Editing a minibinder against the bacterial UPF0234 protein CME27_09440

The starting design is an 83-residue helical minibinder that lays its second and third helices against the bacterial UPF0234 protein CME27_09440.

Target sequence: MAKKQSFDISTAVDFQEVDNAVNQAIKETQTRYDFKGTTCELDFDREAGSVKLEADDQFRLDQLVKVFREKLSRRQVPLKNIDESTVDIGSLGRARITMGFKSGIDQETAKKISKDIKANGFKKVQVQIQGDEVRVTSASRDELQSVINFLKPRDYGVELMFGNYR

Starting design: SILTEEDKKLSREERLQKIKDHFFDDLYLNMAGLVEYHEKQLKLAGPKNPARIAEANRQFKMFAGQIIAGAPEMLKEDLEALN

Folding the sequences together gives this model.
């Protein structure tokens, strides 16, 4: 009887760190010369998992996005997990975007991961979609490591975490 | 002011150096960001839209002027916090 081993593929955004990054971004705008005399806003909706950014013009919005992305990165929030809207310009010239934060692997992404594993010819690997995670099972630990190495350079629109090794 | 409560532990010379470093770093960061933004706007305008190119150039001059005009006022505020 072959001894089965497994790992889980997951992705997560810590929304407390998103909130912390919002607060740090607001603080930086208070000392930056390019924001002097302007109104910048960041509004975190924790329930929706989104942040709305607004500034006096598109230039200031561009700079605000850069500041906020830096704070997110420093707090190890995966930037790959962000969906940015197009820029919305209001009638008064104010510029706005919304950042949505993806947490958990959605079904479309899970199916793409599974399809890519199967297409690469891993012969003894089983792939199971389990809620917002993906479990990969094989009798071969070397094959499991090969799957991890195969997946790491690929872009699935979220930062993949590999863990729960059994 | 860029000076914090923890900065009260620093000497006056150290606090002044922090203000000086911030002034030059922030101005460089602001101008570099503006140049990058301007390059993006020129790309969006494309080579066959002289009105959009002229507007991008006008905005560049306007934003540069705002940064340059604002920097002395921010420095003055920071220096006023120096003890």
């Amino acid at each position: 009887m072959a001894k089965k081993q497994s790992f889980d593929i997951s992705t997560a955004v810590d929304f407390q760190e998103v909130d912390n990054a919002v607060n740090q971004a607001i603080k930086e705008t208070q000392t930056r010369y390019d924001f002097k005399g302007t109104t910048c806003e960041l509004d975190f909706d924790r329930e929706a998992g989104s942040v709305k950014l607004e500034a006096d013009d598109q230039f200031r919005l561009d700079q605000l996005v850069k500041v906020f992305r830096e704070k997110l990165s420093r707090r190890q929030v995966p930037l790959k997990n962000i969906d940015e809207s197009t820029v919305d310009i209001g009638s008064l010239g104010r510029a706005r975007i919304t950042m949505g934060f993806k947490s958990g692997i959605d079904q479309e992404t899970a199916k793409k991961i599974s399809k890519d594993i199967k297409a690469n010819g891993f012969k003894k690997v089983q792939v199971q979609i389990q809620g917002d995670e993906v479990r990969v099972t094989s009798a071969s630990r070397d094959e499991l490591q090969s799957v991890i190495n195969f997946l790491k350079p690929r872009d699935y629109g979220v930062e993949l975490m590999f863990g729960n090794y059994r | 002011s860029i000076l914090t409560e923890e900065d009260k532990k620093l000497s006056r010379e150290e606090r002044l150096q922090k203000i000086k470093d911030h002034f030059f770093d922030d101005l460089y960061l602001n101008m570099a960001g503006l140049v990058e933004y301007h390059e993006k706007q020129l790309k969006l305008a494309g080579p066959k839209n002289p009105a959009r190119i002229a507007e991008a150039n006008r905005q560049f001059k306007m934003f540069a002027g705002q940064i340059i005009a604002g920097a002395p006022e921010m420095l003055k505020e920071d220096l006023e916090a120096l003890n």

The binder covers two neighbouring patches. Its Phe23, Asp26, Asn30, Ala71 and Met74 gather around target Tyr33, while its Leu34, Tyr37, Phe63 and Ile67 surround target Phe59. Salt bridges join binder Asp26, Glu36, Lys40 and Glu77 to target Arg32, Lys66, Asp62 and Lys36, respectively. All structures and outcomes here are computed predictions, and none has been measured.

1. What does N30S, in the binder's second helix, do to the starting design? The variant is predicted to bind more tightly. Asn30 rests against target Tyr33 and Asp34 and hydrogen bonds to the backbone and side chain of that aspartate. Serine keeps those bonds but leaves the tyrosine, which binder Leu27 now touches. A smaller polar residue may let the helix settle more comfortably, and N30S is carried forward.

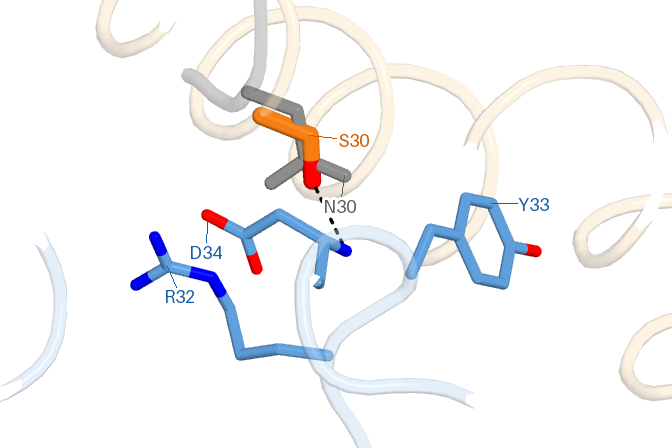
N30S beside target Arg32, Tyr33 and Asp34, with the old side chain in gray, the new one in orange and target residues in blue. The close-ups each come from a single predicted structure, whose polar contacts are dashed; only those that persist from model to model count as bonds in the text.

2. How does the design respond to P50K, in the third helix? It is predicted to bind far more weakly than the best design so far, and the edit is dropped. Pro50 has no lasting contact with the target, yet the lysine variant cannot be placed reliably. The contacts do not explain this, though the rigid proline may help shape the binder itself.

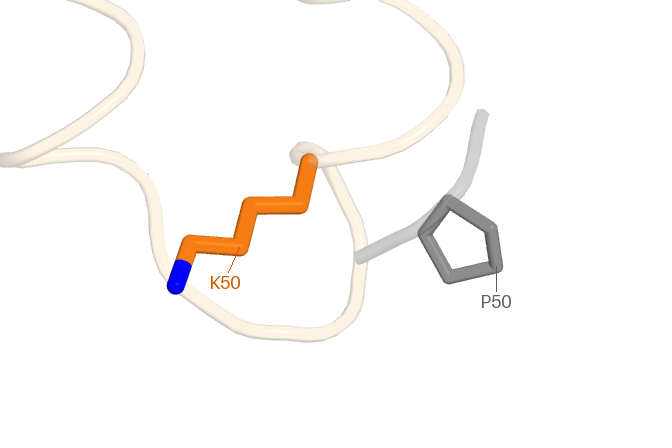
P50K, with the variant laid onto the earlier design's pose and no target residue near enough to draw.

3. What happens when L29F, S30E, Y37W and F63I are made together? Predicted binding is far weaker, so none is kept. The variant has no dependable bound structure, leaving only the old contacts as clues. Glutamate would put a negative charge where Ser30 bonds to target Asp34, and the edits at 37 and 63 reshape side chains that cover target Phe59. Phenylalanine also adds bulk near target Arg32, and any of these changes could contribute.

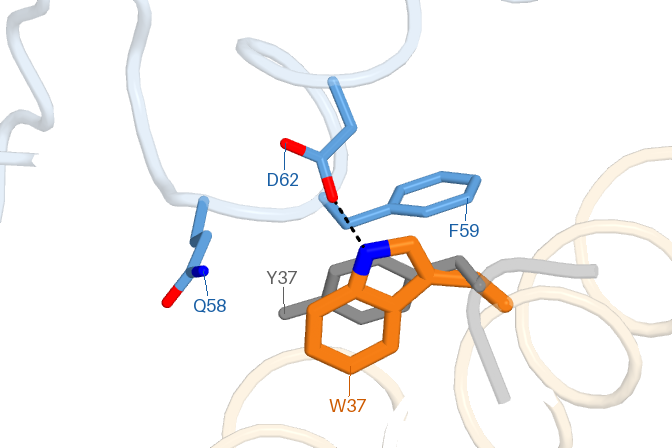
Y37W with target Gln58, Phe59 and Asp62.

4. Does M74T, in the third helix, change anything? Predicted binding stays about the same, and the best design so far keeps its methionine. Met74 stretches across target Thr31, Arg32, Tyr33 and Lys36, whereas the shorter threonine reaches only the tyrosine. The wider reach of methionine apparently adds little.

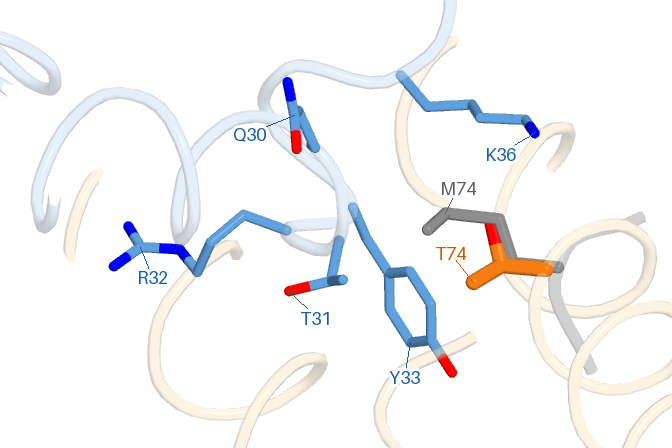
M74T with target Gln30, Thr31, Arg32, Tyr33 and Lys36.

5. What comes of combining D26F, Y37L, A71M and L75M? This variant is predicted to bind far more weakly and is set aside. Its position on the target is uncertain. Beforehand, Asp26 hydrogen bonds to the backbone of target Tyr33, Ala71 sits against that residue and Leu75 grazes it. Larger groups at 26 and 71 might crowd the tyrosine, while leucine at 37 removes a ring from beside target Phe59, but these effects cannot be separated.

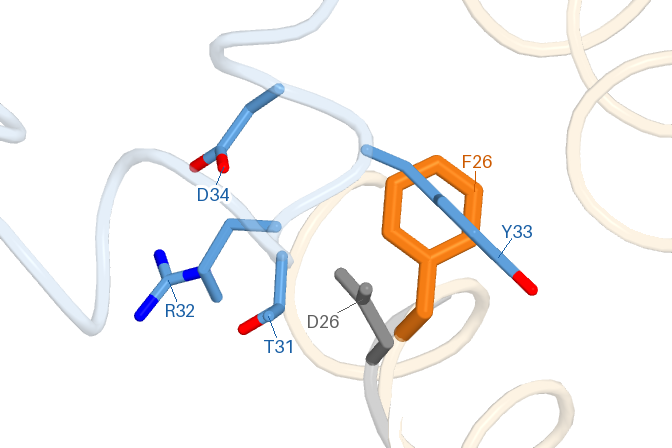
D26F, laid onto the earlier design's pose, with target Thr31, Arg32, Tyr33 and Asp34.

6. How does L29I, in the second helix, fare alone? It leaves predicted binding essentially unchanged and is not adopted here. Leu29 only brushes target Arg32 and Gln63, and isoleucine only brushes the arginine. So light a contact seems to accept either branching of the side chain.

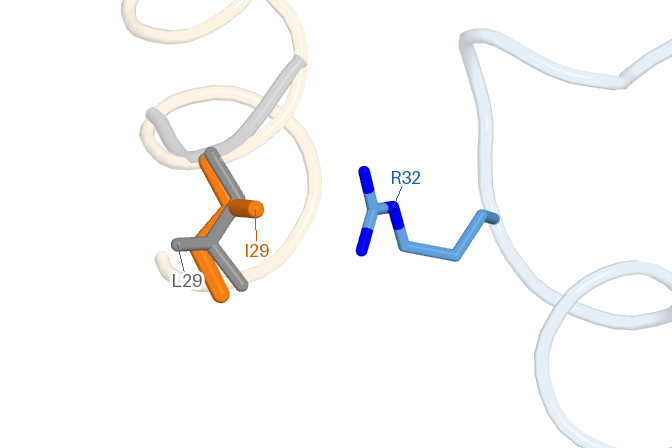
L29I beside target Arg32.

7. What is the effect of F23Y with I67Y? The pair is predicted to make binding far weaker, and both are discarded. Phe23 lies against target Tyr33, but tyrosine at 23 finds no stable partner. Tyr67 keeps the isoleucine's contacts with target Asp34 and Phe59 and gains a backbone hydrogen bond with target Tyr33, while binder Ser30 loses its bond to the aspartate's side chain. The added bulk and polarity may disturb the fit, through either edit or both.

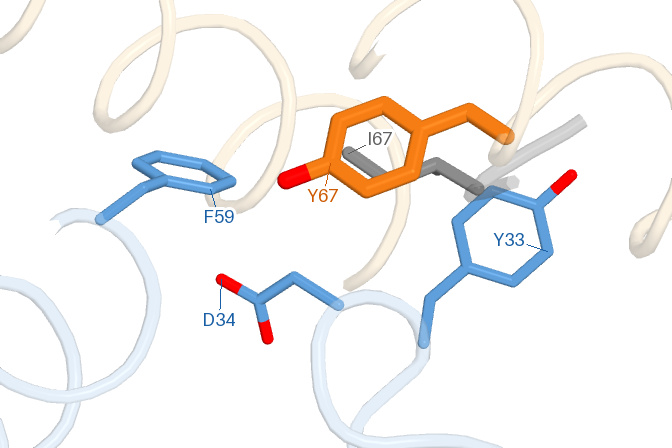
I67Y with target Tyr33, Asp34 and Phe59.

8. What if the second helix takes D26L, L27Q, E36D and K40R? The result is predicted to bind more weakly, so the edits are left behind. Leu26 cannot make the aspartate's hydrogen bond to the backbone of target Tyr33, and Gln27 trades packing on that tyrosine for a backbone hydrogen bond. Asp36 and Arg40 keep the salt bridges to target Lys66 and Asp62, respectively, but each also lies near a like charge. Binder Ile67 comes away from target Asp34 and Phe59, and binder Ser30 loses its bond to the target backbone, suggesting a broadly loosened interface.

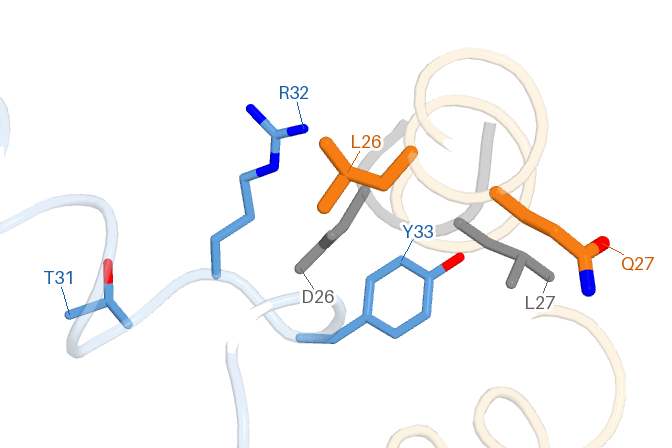
D26L and L27Q with target Thr31, Arg32 and Tyr33.

9. Where do S30E and M74S leave the design? It is predicted to bind far more weakly, and neither edit stays. No trustworthy complex emerges. Since shortening residue 74 to threonine is tolerated, suspicion falls on Glu30, which replaces a small hydrogen-bonding partner of target Asp34 with a longer group of the same charge as that aspartate. This agrees with variant 3, although S30E is never tested alone.

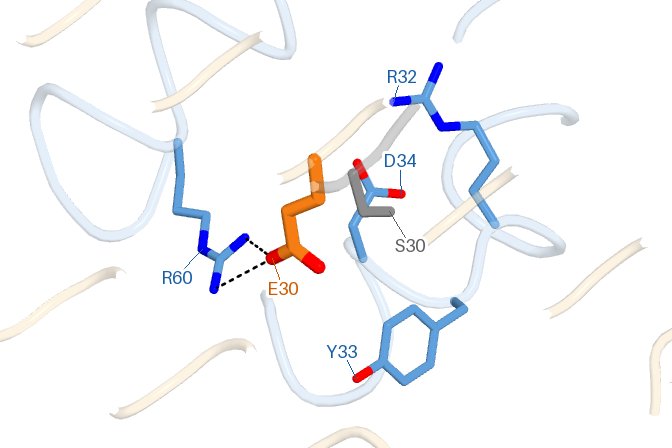
S30E with target Arg32, Tyr33, Asp34 and Arg60.

10. How do F23I, G33E, K40Y and M74F act as a group? Binding is expected to be far weaker, and the group is rejected. With no reliable placement, the causes remain guesses. The edits remove the Phe23 ring from target Tyr33, give up the Lys40 salt bridge to target Asp62 and put a rigid ring in place of flexible Met74. Binder Gly33 also lies just by target Phe59, Gln63 and Lys66, where a glutamate may not have room.

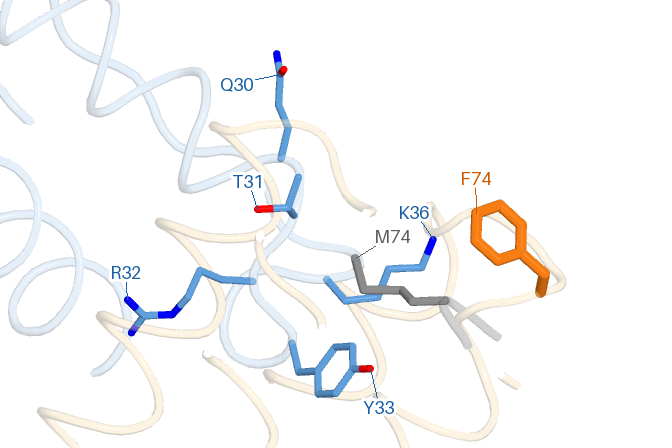
M74F, laid onto the earlier design's pose, with target Gln30, Thr31, Arg32, Tyr33 and Lys36.

11. What does Q66E do in the third helix? The variant is predicted to bind about as tightly as the best design so far, so glutamine remains. A hydrogen bond to target Arg60 becomes a salt bridge. The extra attraction may be offset by the cost of drawing a charged group out of water.

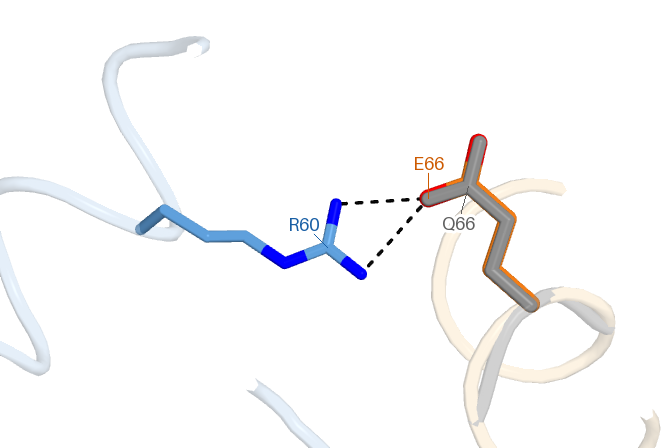
Q66E beside target Arg60.

12. What follows from E36I, F63P, I67P and A71G? Far weaker binding is predicted, and all are dropped. The variant finds no convincing seat on the target. Isoleucine cannot keep the salt bridge to target Lys66, and the other edits strip away side chains that meet target Phe59 and Tyr33. Proline interrupts helical hydrogen bonding and glycine adds flexibility, so the third helix itself probably suffers.

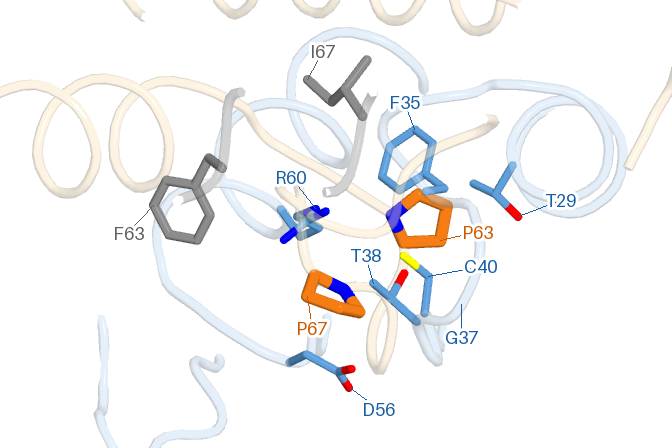
F63P and I67P, laid onto the earlier design's pose, with target Thr29, Phe35, Gly37, Thr38, Cys40, Asp56 and Arg60.

13. How does a variant with L29I, Y37F, G70N and M74T compare? It is predicted to bind more tightly, and all four edits are carried forward. Gly70 scarcely reaches target Lys36, whereas Asn70 lies against target Tyr33 and Lys36 and hydrogen bonds to their backbones. Phe37 keeps the contacts with target Gln58, Phe59 and Asp62 without a hydroxyl, Ile29 rests on target Arg32, and Thr74 touches only target Tyr33. L29I and M74T each make little difference alone, so the new asparagine bonds are a plausible explanation, but no variant isolates them.

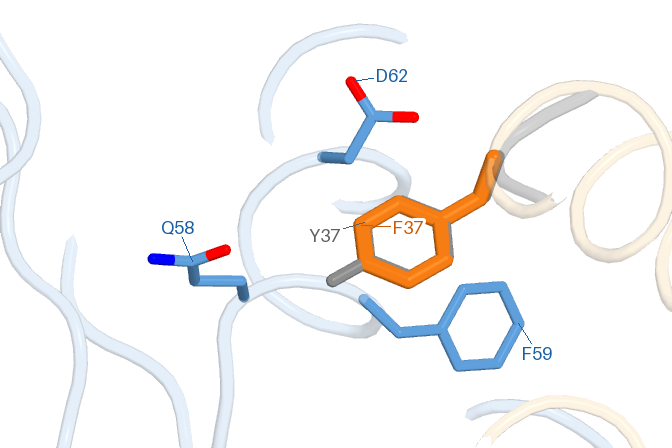
Y37F with target Gln58, Phe59 and Asp62.

14. What does F63W bring to the third helix? The variant is predicted to bind more weakly than the best design so far, and phenylalanine stays. Tryptophan preserves the packing against target Asp57 and Phe59 and adds a hydrogen bond to the aspartate. However, binder Asn70 loses both its packing and its hydrogen bond with target Tyr33. The larger ring may shift the helix, costing more farther along than it gains locally.

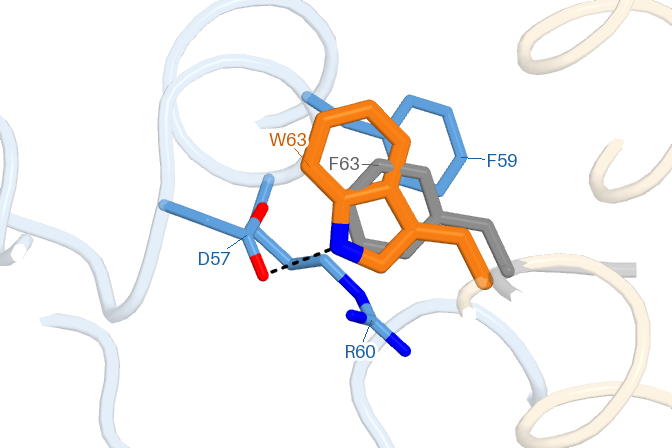
F63W with target Asp57, Phe59 and Arg60.

15. Do D7E and K40R, in the first and second helices, make a difference? Together they weaken predicted binding and are not retained. Residue 7 has no persistent target contact in either form. Arg40 keeps the salt bridge to target Asp62 but lies near the positive target Lys66, as in variant 8. Repulsion is possible, though lysine at 40 can sit near that residue too, so the contacts give no firm explanation.

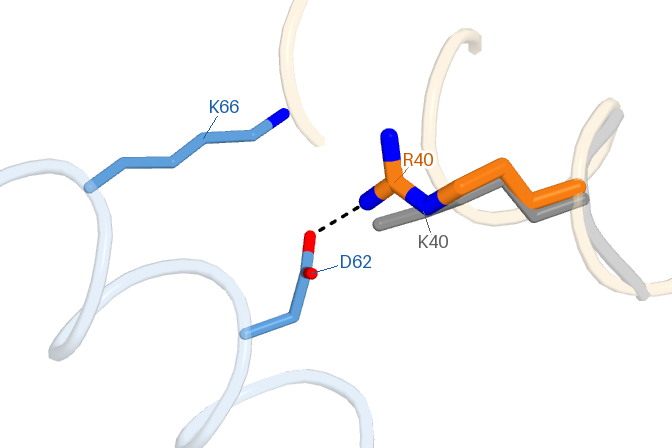
K40R with target Asp62 and Lys66.

16. What happens with F23M and F63I? The design is predicted to bind more weakly, so both phenylalanines remain. Met23 fails to hold the contact with target Tyr33, and Ile63 touches target Phe59 but no longer target Asp57. Binder Asp26 and Asn70 also lose their bonds to the tyrosine's backbone, although binder Ser30 now touches that residue. One or both rings probably help hold the polar groups in position.

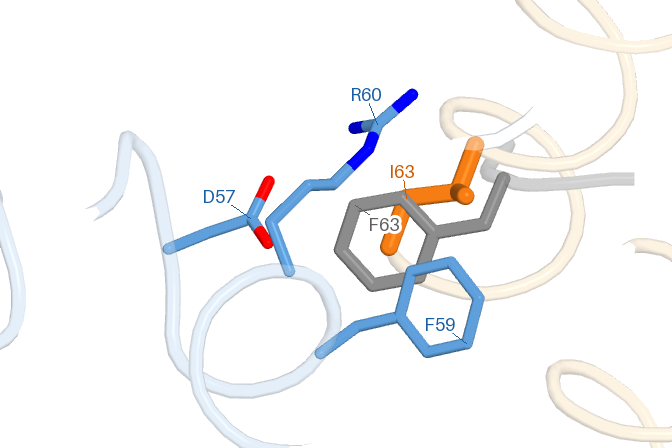
F63I with target Asp57, Phe59 and Arg60.

17. How do H22N and D26N, in the second helix, turn out? The variant is predicted to bind more tightly, and both edits are kept. Residue 22 only skims target Tyr33 before and after. Asn26 retains the packing on target Arg32 and Tyr33 and the bond to the tyrosine's backbone, adds a bond to the backbone of target Thr31, and removes a negative charge from beside target Asp34. Binder Ile2 also gains contact with target Thr31. The contacts point toward D26N, though the edits are not tested separately.

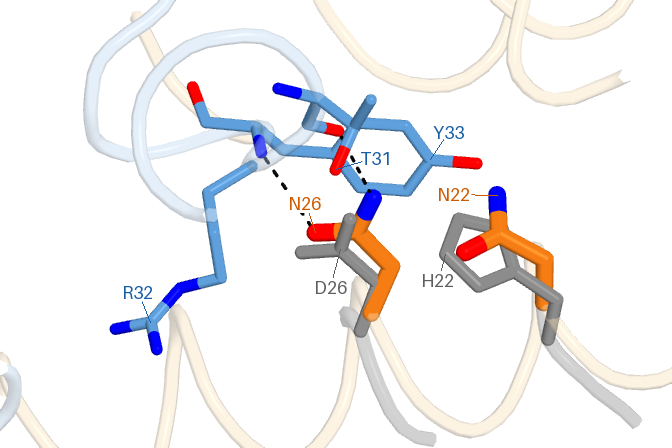
D26N and H22N with target Thr31, Arg32 and Tyr33.

Variant 17 is the best design overall. It carries H22N, D26N, L29I, N30S, Y37F, G70N and M74T, and is predicted to bind far more tightly than the starting design, with a confidently modelled interface.

Final design: SILTEEDKKLSREERLQKIKDNFFDNLYISMAGLVEFHEKQLKLAGPKNPARIAEANRQFKMFAGQIIANAPETLKEDLEALN

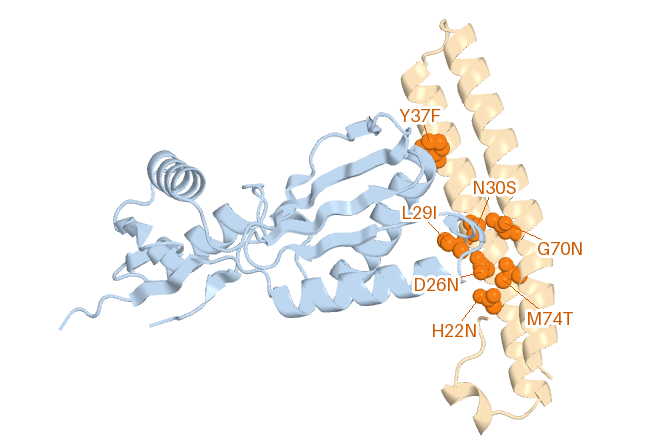
The whole final complex, with the target in pale blue, the binder in pale orange and the side chains that differ from the start as orange spheres.

Along the target's stretch from Thr31 to Lys36, the predictions favor compact, neutral side chains that hydrogen bond to its backbone: serine at binder position 30 and asparagine at 26 and 70. Only the serine's benefit is shown by a single edit. They also favor nonpolar packing around the target's aromatic residues, with binder Phe23, Leu27 and Ala71 against target Tyr33, and binder Leu34, Phe37, Phe63 and Ile67 against target Phe59. Binder Glu36, Lys40 and Glu77 supply complementary charges. There is latitude for leucine or isoleucine at 29, glutamine or glutamate at 66, and methionine or threonine at 74.

The predictions disfavor tryptophan at binder position 63 and lysine in place of binder Pro50. With less certainty, because the edits come in groups, they argue against negative charge near target Asp34, replacing binder Phe23 or Lys40, shrinking binder Phe63, adding bulk at binder positions 33, 67 or 71, and putting prolines in the contact face of the third helix. A new hydrogen bond appears worthwhile only when the network around target Tyr33 and Asp34 stays intact.